Client: My target, the plasmid maintenance system killer protein from Methylosinus, offers a proline- and glycine-rich loop beside charged helices. How does a minibinder cover the nonpolar patches while satisfying the charges?

Target sequence: MIESFKSKALKRYWTKGDETGVRADWRKKVRIILSRLDVVRVPEEMNTPGLGFHQLKGDQASRYAVSVSRNWRITFGWKGENAADVDMEDYHGE

Starting binder: SREEIIKRLAELFAEMDKIKDPDKQLDLMAEILGIDVDKILDVRGEVFKYLDKNDIPIGVGEWTPENALFLAKIYAEQYEKVIARQ

Modelled complex:
């Protein structure tokens, strides 16, 4: 399950259906990603073709990312069986 | 044919770590299925629903030729359902 959001825009989109904070051409991709994230029980279940799943590095090594677009990703932490602090971030080519 | 689609998808999925650009991975999947990018997202959505409904833990552990083939069969089946809705 998704237990918390860092992004207020993703929180409104997921919990209330308020899509105004999500760019229109990303809405389908974001909805499908969040729907999968809500049902997986370990972060590695996001490791499927086309999502770009990876663990972040350095001081964010407890967090994971999946791709929304070339420049944007959804990041999240993990607590027990739940995704936590779900955010949407501009990607810096690492 | 369905068998050729499954073979090509399984080969792609078994080499998933070698394709570092996730958009390129989606483009190759769409090319194998003969559909555009918007339709590949529909197929992916149906695959994710199928995995959840059947409690299938794809992605856990390392990718192997066996689980790549298994996922490819699911993709081919959901692809057929998506195009049959037309």
């Amino acid at each position: 399950m998704i237990e918390s959001f860092k992004s207020k825009a993703l929180k409104r989109y997921w919990t209330k259906g308020d899509e105004t904070g999500v760019r229109a051409d990303w809405r389908k991709k974001v909805r499908i990603i969040l729907s999968r994230l809500d049902v997986v029980r370990v972060p590695e279940e996001m490791n499927t073709p086309g999502l770009g799943f990876h663990q972040l590095k350095g001081d964010q090594a407890s967090r994971y990312a999946v791709s929304v677009s070339r420049n944007w990703r959804i990041t999240f932490g993990w607590k027990g069986e739940n995704a936590a602090d779900v955010d949407m971030e501009d990607y810096h080519g690492e | 044919s369905r068998e050729e689609i499954i073979k090509r998808l399984a080969e792609l999925f078994a080499e998933m770590d070698k394709i570092k650009d996730p958009d390129k991975q989606l483009d190759l999947m769409a090319e194998i299925l003969g559909i555009d990018v918007d339709k590949i997202l529909d197929v992916r959505g149906e695959v994710f629903k199928y995995l959840d409904k059947n409690d299938i833990p794809i992605g856990v552990g390392e990718w192997t030729p066996e689980n790549a083939l298994f996922l490819a069969k699911i993709y081919a089946e959901q692809y057929e359902k998506v195009i049959a809705r037309q």

Consultant: Take it swap by swap against the template, the best design so far. All structures and outcomes here are computed, not measured.

Client: Binder Asp38 and Asp42 form salt bridges with target Lys28, and binder Leu71 contacts target Pro49. Does binding survive D38Q/D42K/L71F intact?

Consultant: No, predicted binding weakens sharply, leaving no reliable pose. Replacing acids with an amide and a positive charge beside that lysine may hurt, though Phe71 could contribute.

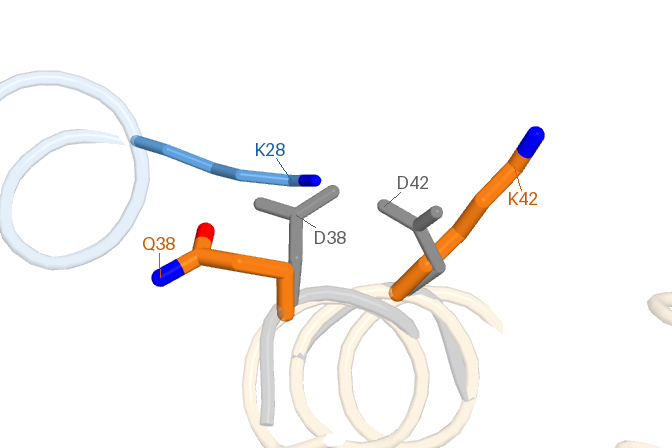
D38Q/D42K overlaid on the template's pose near target Lys28, with old side chains gray, new ones orange and target residues blue. Here and below, any dashes link polar atoms that lie close in one sampled model; the discussion ignores those that don't recur across predictions.

Client: Binder Leu41 rests against target Lys28 and Lys29. Is L41F a gain-of-binding mutant?

Consultant: No, it is predicted to lose heavily, and its placement becomes uncertain. A rigid ring may fit this template less easily than leucine.

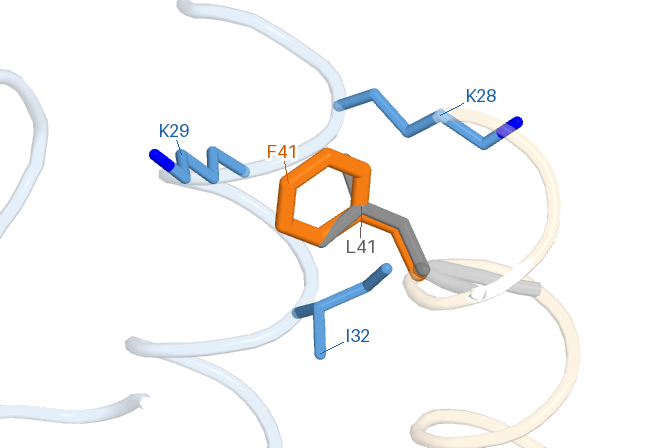
L41F overlaid on the template's pose near target Lys28, Lys29 and Ile32.

Client: Binder Leu26 lies against target Gly50. Would L26W be an upgrade?

Consultant: No, a large predicted downgrade, without a dependable pose. Packing against glycine means approaching the backbone closely, probably leaving little room for tryptophan.

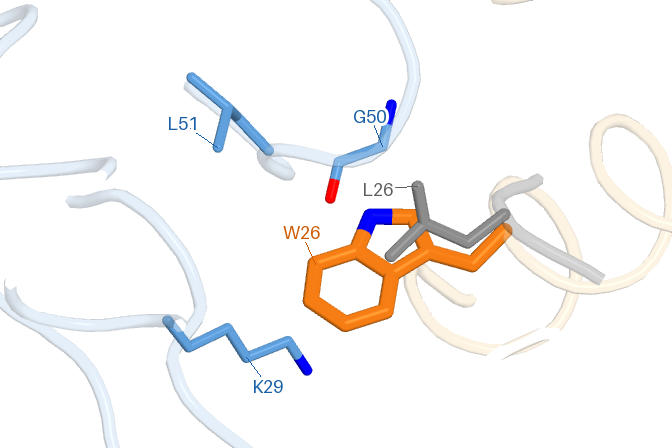
L26W overlaid on the template's pose near target Lys29, Gly50 and Leu51.

Client: Binder Met16 covers target Asn47, Thr48 and Pro49, which Leu71 also touches. Binder Phe48 meets target Ile32, Arg36, Thr48 and Leu51. Does binding withstand M16D/F48S/L71I?

Consultant: No, predicted binding falls steeply and no pose is convincing. Losing the broad phenylalanine contact is a plausible cause, but is not isolated.

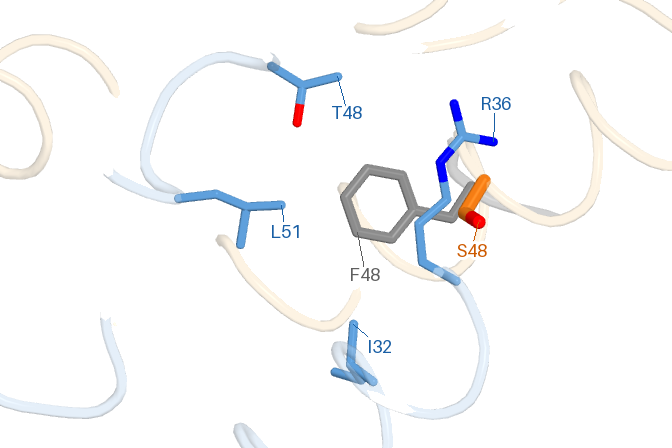
F48S overlaid on the template's pose near target Ile32, Arg36, Thr48 and Leu51.

Client: Binder Pro22 touches target Gly50, Gly52 and Ser67. Binder Gln25 hydrogen-bonds to that Gly50's backbone, Leu26 sits against it, and Asp42 pairs with target Lys28. Does P22L/Q25R/L26M/D42S gain binding?

Consultant: No, the predicted loss is large, with no trustworthy pose. Crowding the loop and removing a salt bridge could both matter.

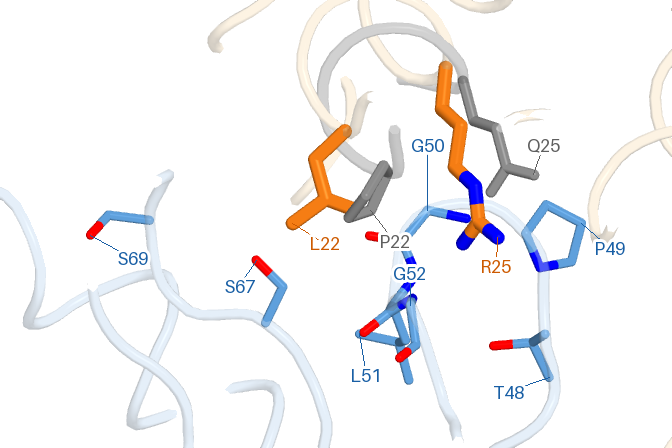
P22L/Q25R overlaid on the template's pose near target Pro49, Gly50, Gly52 and Ser67.

Client: Binder Leu26, Leu51 and Leu71 meet target Gly50, Arg36 (faintly) and Pro49, respectively. Suppose I swap in L26V/L51F/L71I. An upgrade?

Consultant: No, a severe predicted downgrade, again without reliable docking. Valine and isoleucine branch near the backbone and may suit these helices less well.

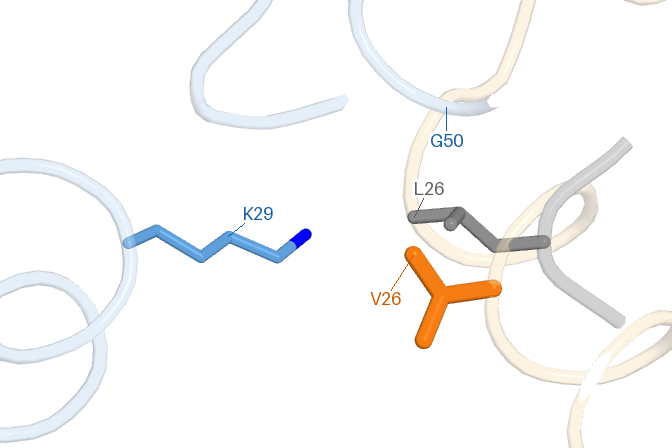
L26V near target Lys29 and Gly50.

Client: Binder Asp52, in the third helix, touches target Val39. Does binding survive D52P intact?

Consultant: No, it weakens in the prediction. Proline still reaches the valine, and binder Pro22 picks up target Leu51, so contacts don't explain it. Proline may strain the helix.

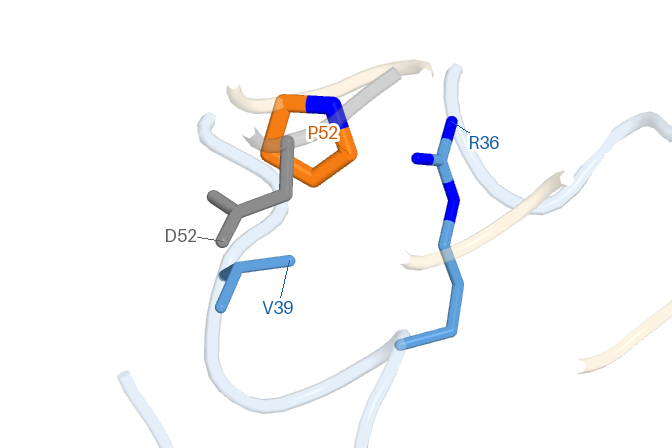
D52P near target Arg36 and Val39.

Client: Binder Leu26 contacts target Gly50. Binder Leu51 and Ile58 graze target Arg36, and Ile58 also brushes target Glu44, Glu45 and Thr48. Should L26M/L51E/I58Y count as a gain?

Consultant: No, it loses predicted binding. Met26 keeps its contact, Glu51 pairs with target Arg36, and Tyr58 meets target Glu45. But binder Met16 leaves target Asn47 and Thr48, and binder Arg44 moves its hydrogen bond from target Gly50 to Pro49. That rearrangement may outweigh the new salt bridge.

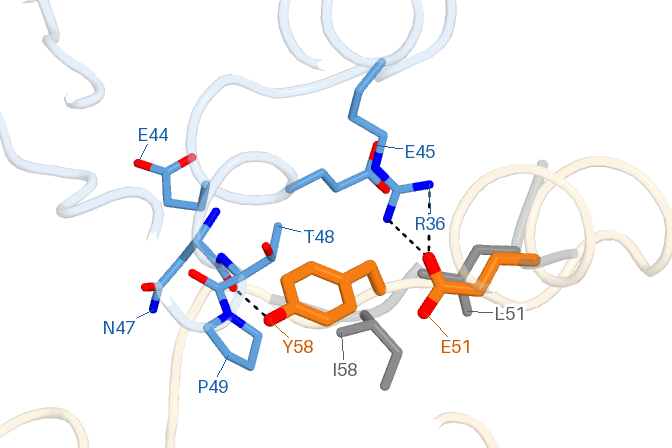
L51E/I58Y near target Arg36, Glu44, Glu45 and Thr48.

Client: Binder Met29 and Trp63 touch target Pro49, and Trp63 hydrogen-bonds to target Asn47's backbone. Binder Leu41 meets target Lys28 and Lys29, while binder Leu51 skims target Arg36. Would M29I/L41F/L51E/W63Y be an upgrade?

Consultant: No, a major predicted downgrade, with the pose unresolved. L41F does comparable harm alone, so the other swaps cannot be judged.

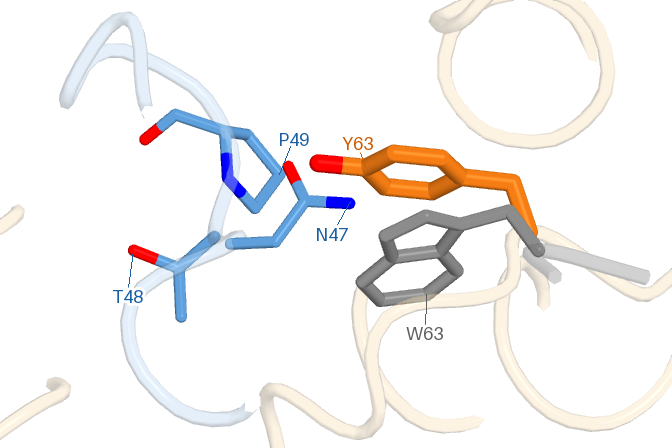
W63Y near target Asn47, Thr48 and Pro49.

Client: Binder Phe13 leans on target Pro49. Does binding come through F13I intact?

Consultant: No, modelled binding weakens. Isoleucine keeps the contact, but binder Trp63 stops packing against target Asn47 and Pro49. The phenylalanine ring may organize its neighbors around the proline.

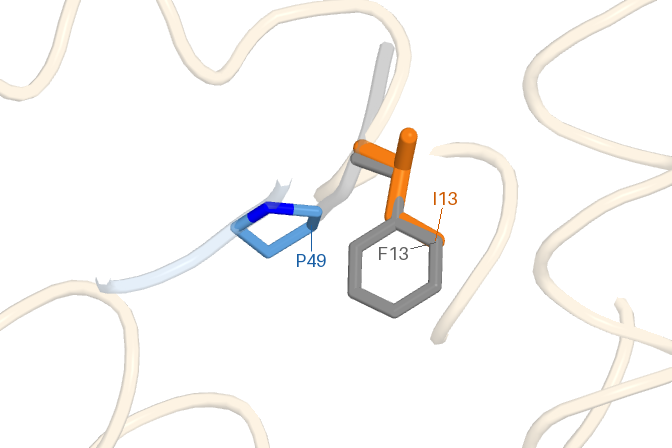
F13I beside target Pro49.

Client: Binder Ile5 has no lasting target contact, Asp52 touches target Val39, and Pro57 just reaches target Glu45. Is I5K/D52S/P57R a gain-of-binding mutant?

Consultant: Yes, it gains predicted binding and becomes the template. Arg57 lies against target Glu45 and Arg41, Ser52 grazes target Arg36 and Val39, and Lys5 stays clear. Attraction to the glutamate may outweigh repulsion from Arg41, though no swap earns individual credit.

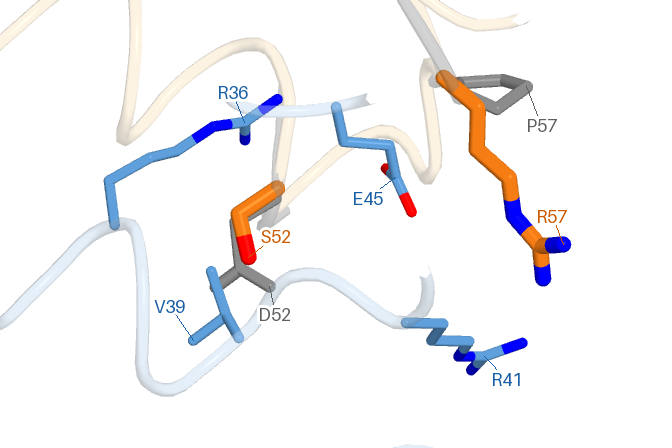
D52S/P57R near target Arg36, Val39, Arg41 and Glu45.

Client: Binder Arg44 now touches target Ile32 and Leu51 and hydrogen-bonds to target Gly50's backbone. Would R44M be an upgrade?

Consultant: Yes, a predicted upgrade, and it carries forward. Methionine packs against all three without the hydrogen bond. A flexible, uncharged chain probably suits this greasy patch better than a charge that must shed water.

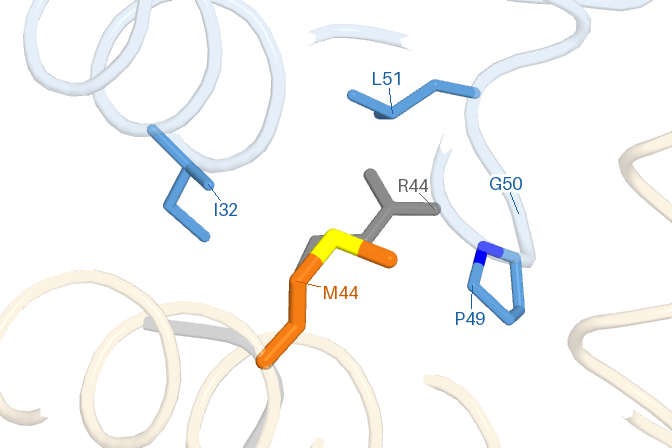
R44M near target Ile32, Pro49, Gly50 and Leu51.

Client: Binder Phe13 and Met16 contact target Pro49, with Met16 also on target Thr48. Binder Leu41 meets target Lys28 and Lys29, and Ser52 skims target Arg36 and Val39. Does binding survive F13Q/M16F/L41E/S52K intact?

Consultant: No, predicted binding drops sharply. Gln13 loses contact, while Phe16, Glu41 and Lys52 touch only target Pro49, Lys29 and Val39, respectively. Binder Asp38's salt bridge and Gln25's bond to target Gly50 also go. Reduced nonpolar packing may be responsible.

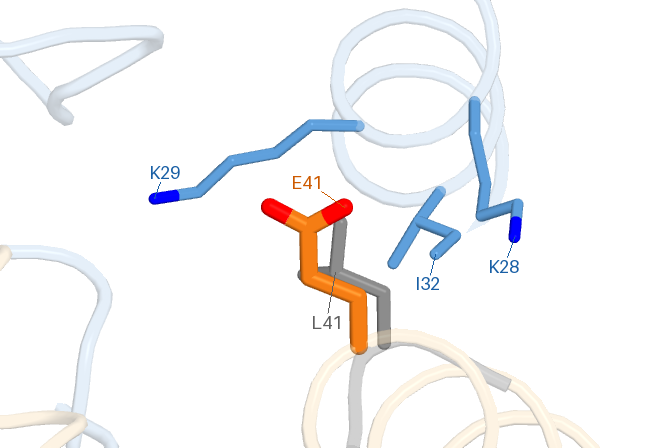
L41E near target Lys28, Lys29 and Ile32.

Client: Binder Leu41 rests on those lysines, Gly45 brushes target Ile32, Ile58 grazes target Arg36, Glu44, Glu45 and Thr48, and Val60 touches target Glu45. Does L41F/G45V/I58K/V60H gain binding?

Consultant: No, it loses predicted binding. Phe41 and Val45 both reach target Ile32, His60 hydrogen-bonds to target Glu44's backbone, and Lys58 disengages. Binder Met44 loses target Ile32 and Gly50, suggesting the added bulk displaces a useful contact.

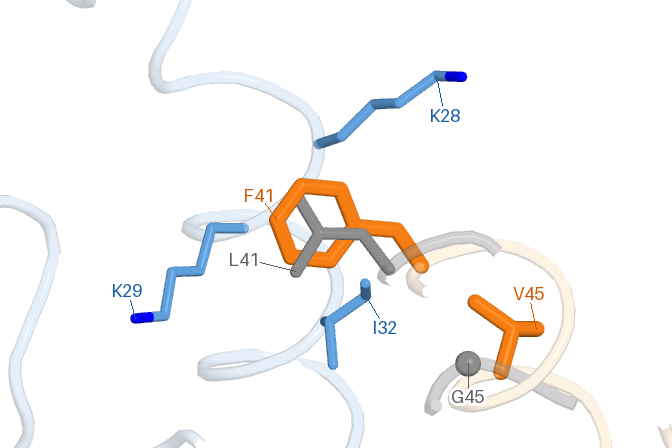
L41F/G45V near target Lys28, Lys29 and Ile32.

Client: Binder Met16 touches target Thr48 and Pro49, Asp55 pairs with target Arg41, and binder Lys39 and Asn67 make no steady contact. Would M16K/K39L/D55N/N67K be an upgrade?

Consultant: Yes, a predicted upgrade, making it the template. Lys16 stays on target Pro49 and hydrogen-bonds to target Asn47, while the other new residues make no lasting contact. Lysine's nonpolar stem and polar tip may suit this loop, but its contribution is not isolated.

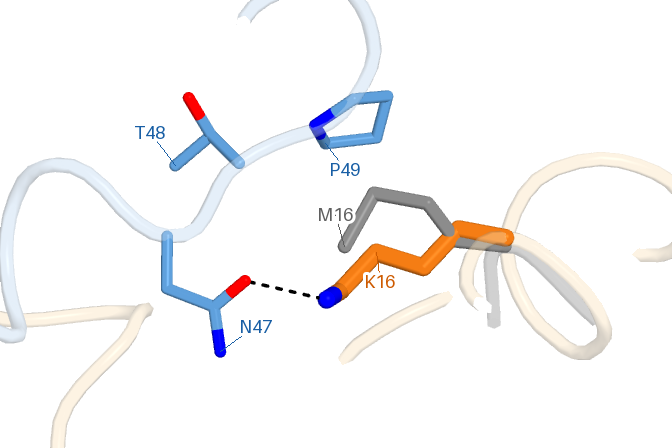
M16K near target Asn47, Thr48 and Pro49.

Client: Binder Phe48 sits against target Ile32, Arg36 and Leu51. Does binding survive F48Y intact?

Consultant: Yes, predicted binding is about unchanged, so the template stays. Tyrosine hydrogen-bonds to target Thr48 but loses target Leu51, and binder Leu51 and Ser52 release target Arg36. These changes may cancel.

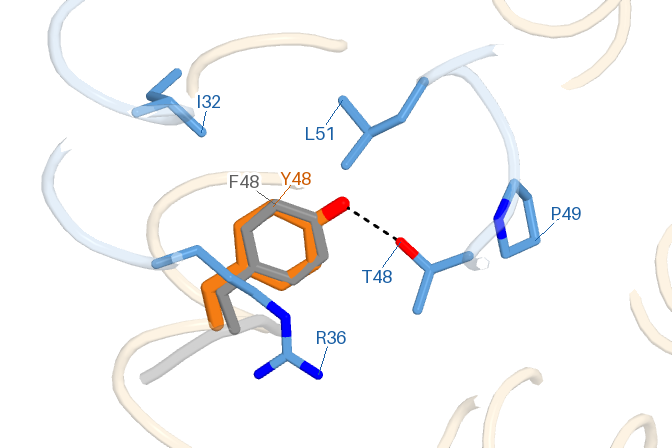
F48Y near target Ile32, Arg36, Thr48 and Leu51.

Client: Which design is best overall?

Consultant: The one carrying I5K/M16K/K39L/R44M/D52S/D55N/P57R/N67K, which has a confidently modelled interface and far better predicted binding than the start.

Final binder: SREEKIKRLAELFAEKDKIKDPDKQLDLMAEILGIDVDLILDVMGEVFKYLSKNNIRIGVGEWTPEKALFLAKIYAEQYEKVIARQ

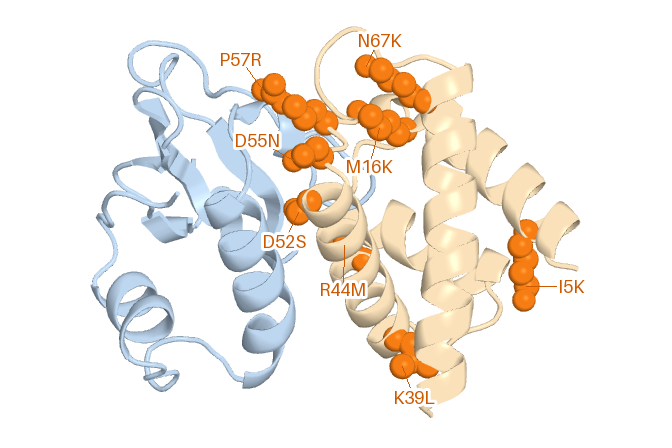
The final complex, with the target pale blue, the binder pale orange and changed side chains as orange spheres.

Client: What does this target want?

Consultant: The predictions favor close nonpolar packing with polar edges. Binder Phe13 and Leu71 cover target Pro49, while Pro22 and Leu26 fit against target Gly50. Around target Ile32 and Leu51, they favor methionine at binder position 44 and phenylalanine or tyrosine at 48.

At the edges, the best model pairs binder Asp23, Asp42 and Arg57 with target Lys29, Lys28 and Glu45, respectively. Binder Lys16 and Ser52 hydrogen-bond to target Asn47 and Arg36, though both arrive alongside other swaps.

The predictions argue against tryptophan at binder position 26, phenylalanine at 41, isoleucine at 13 and proline at 52, and against trading established packing for an extra polar contact.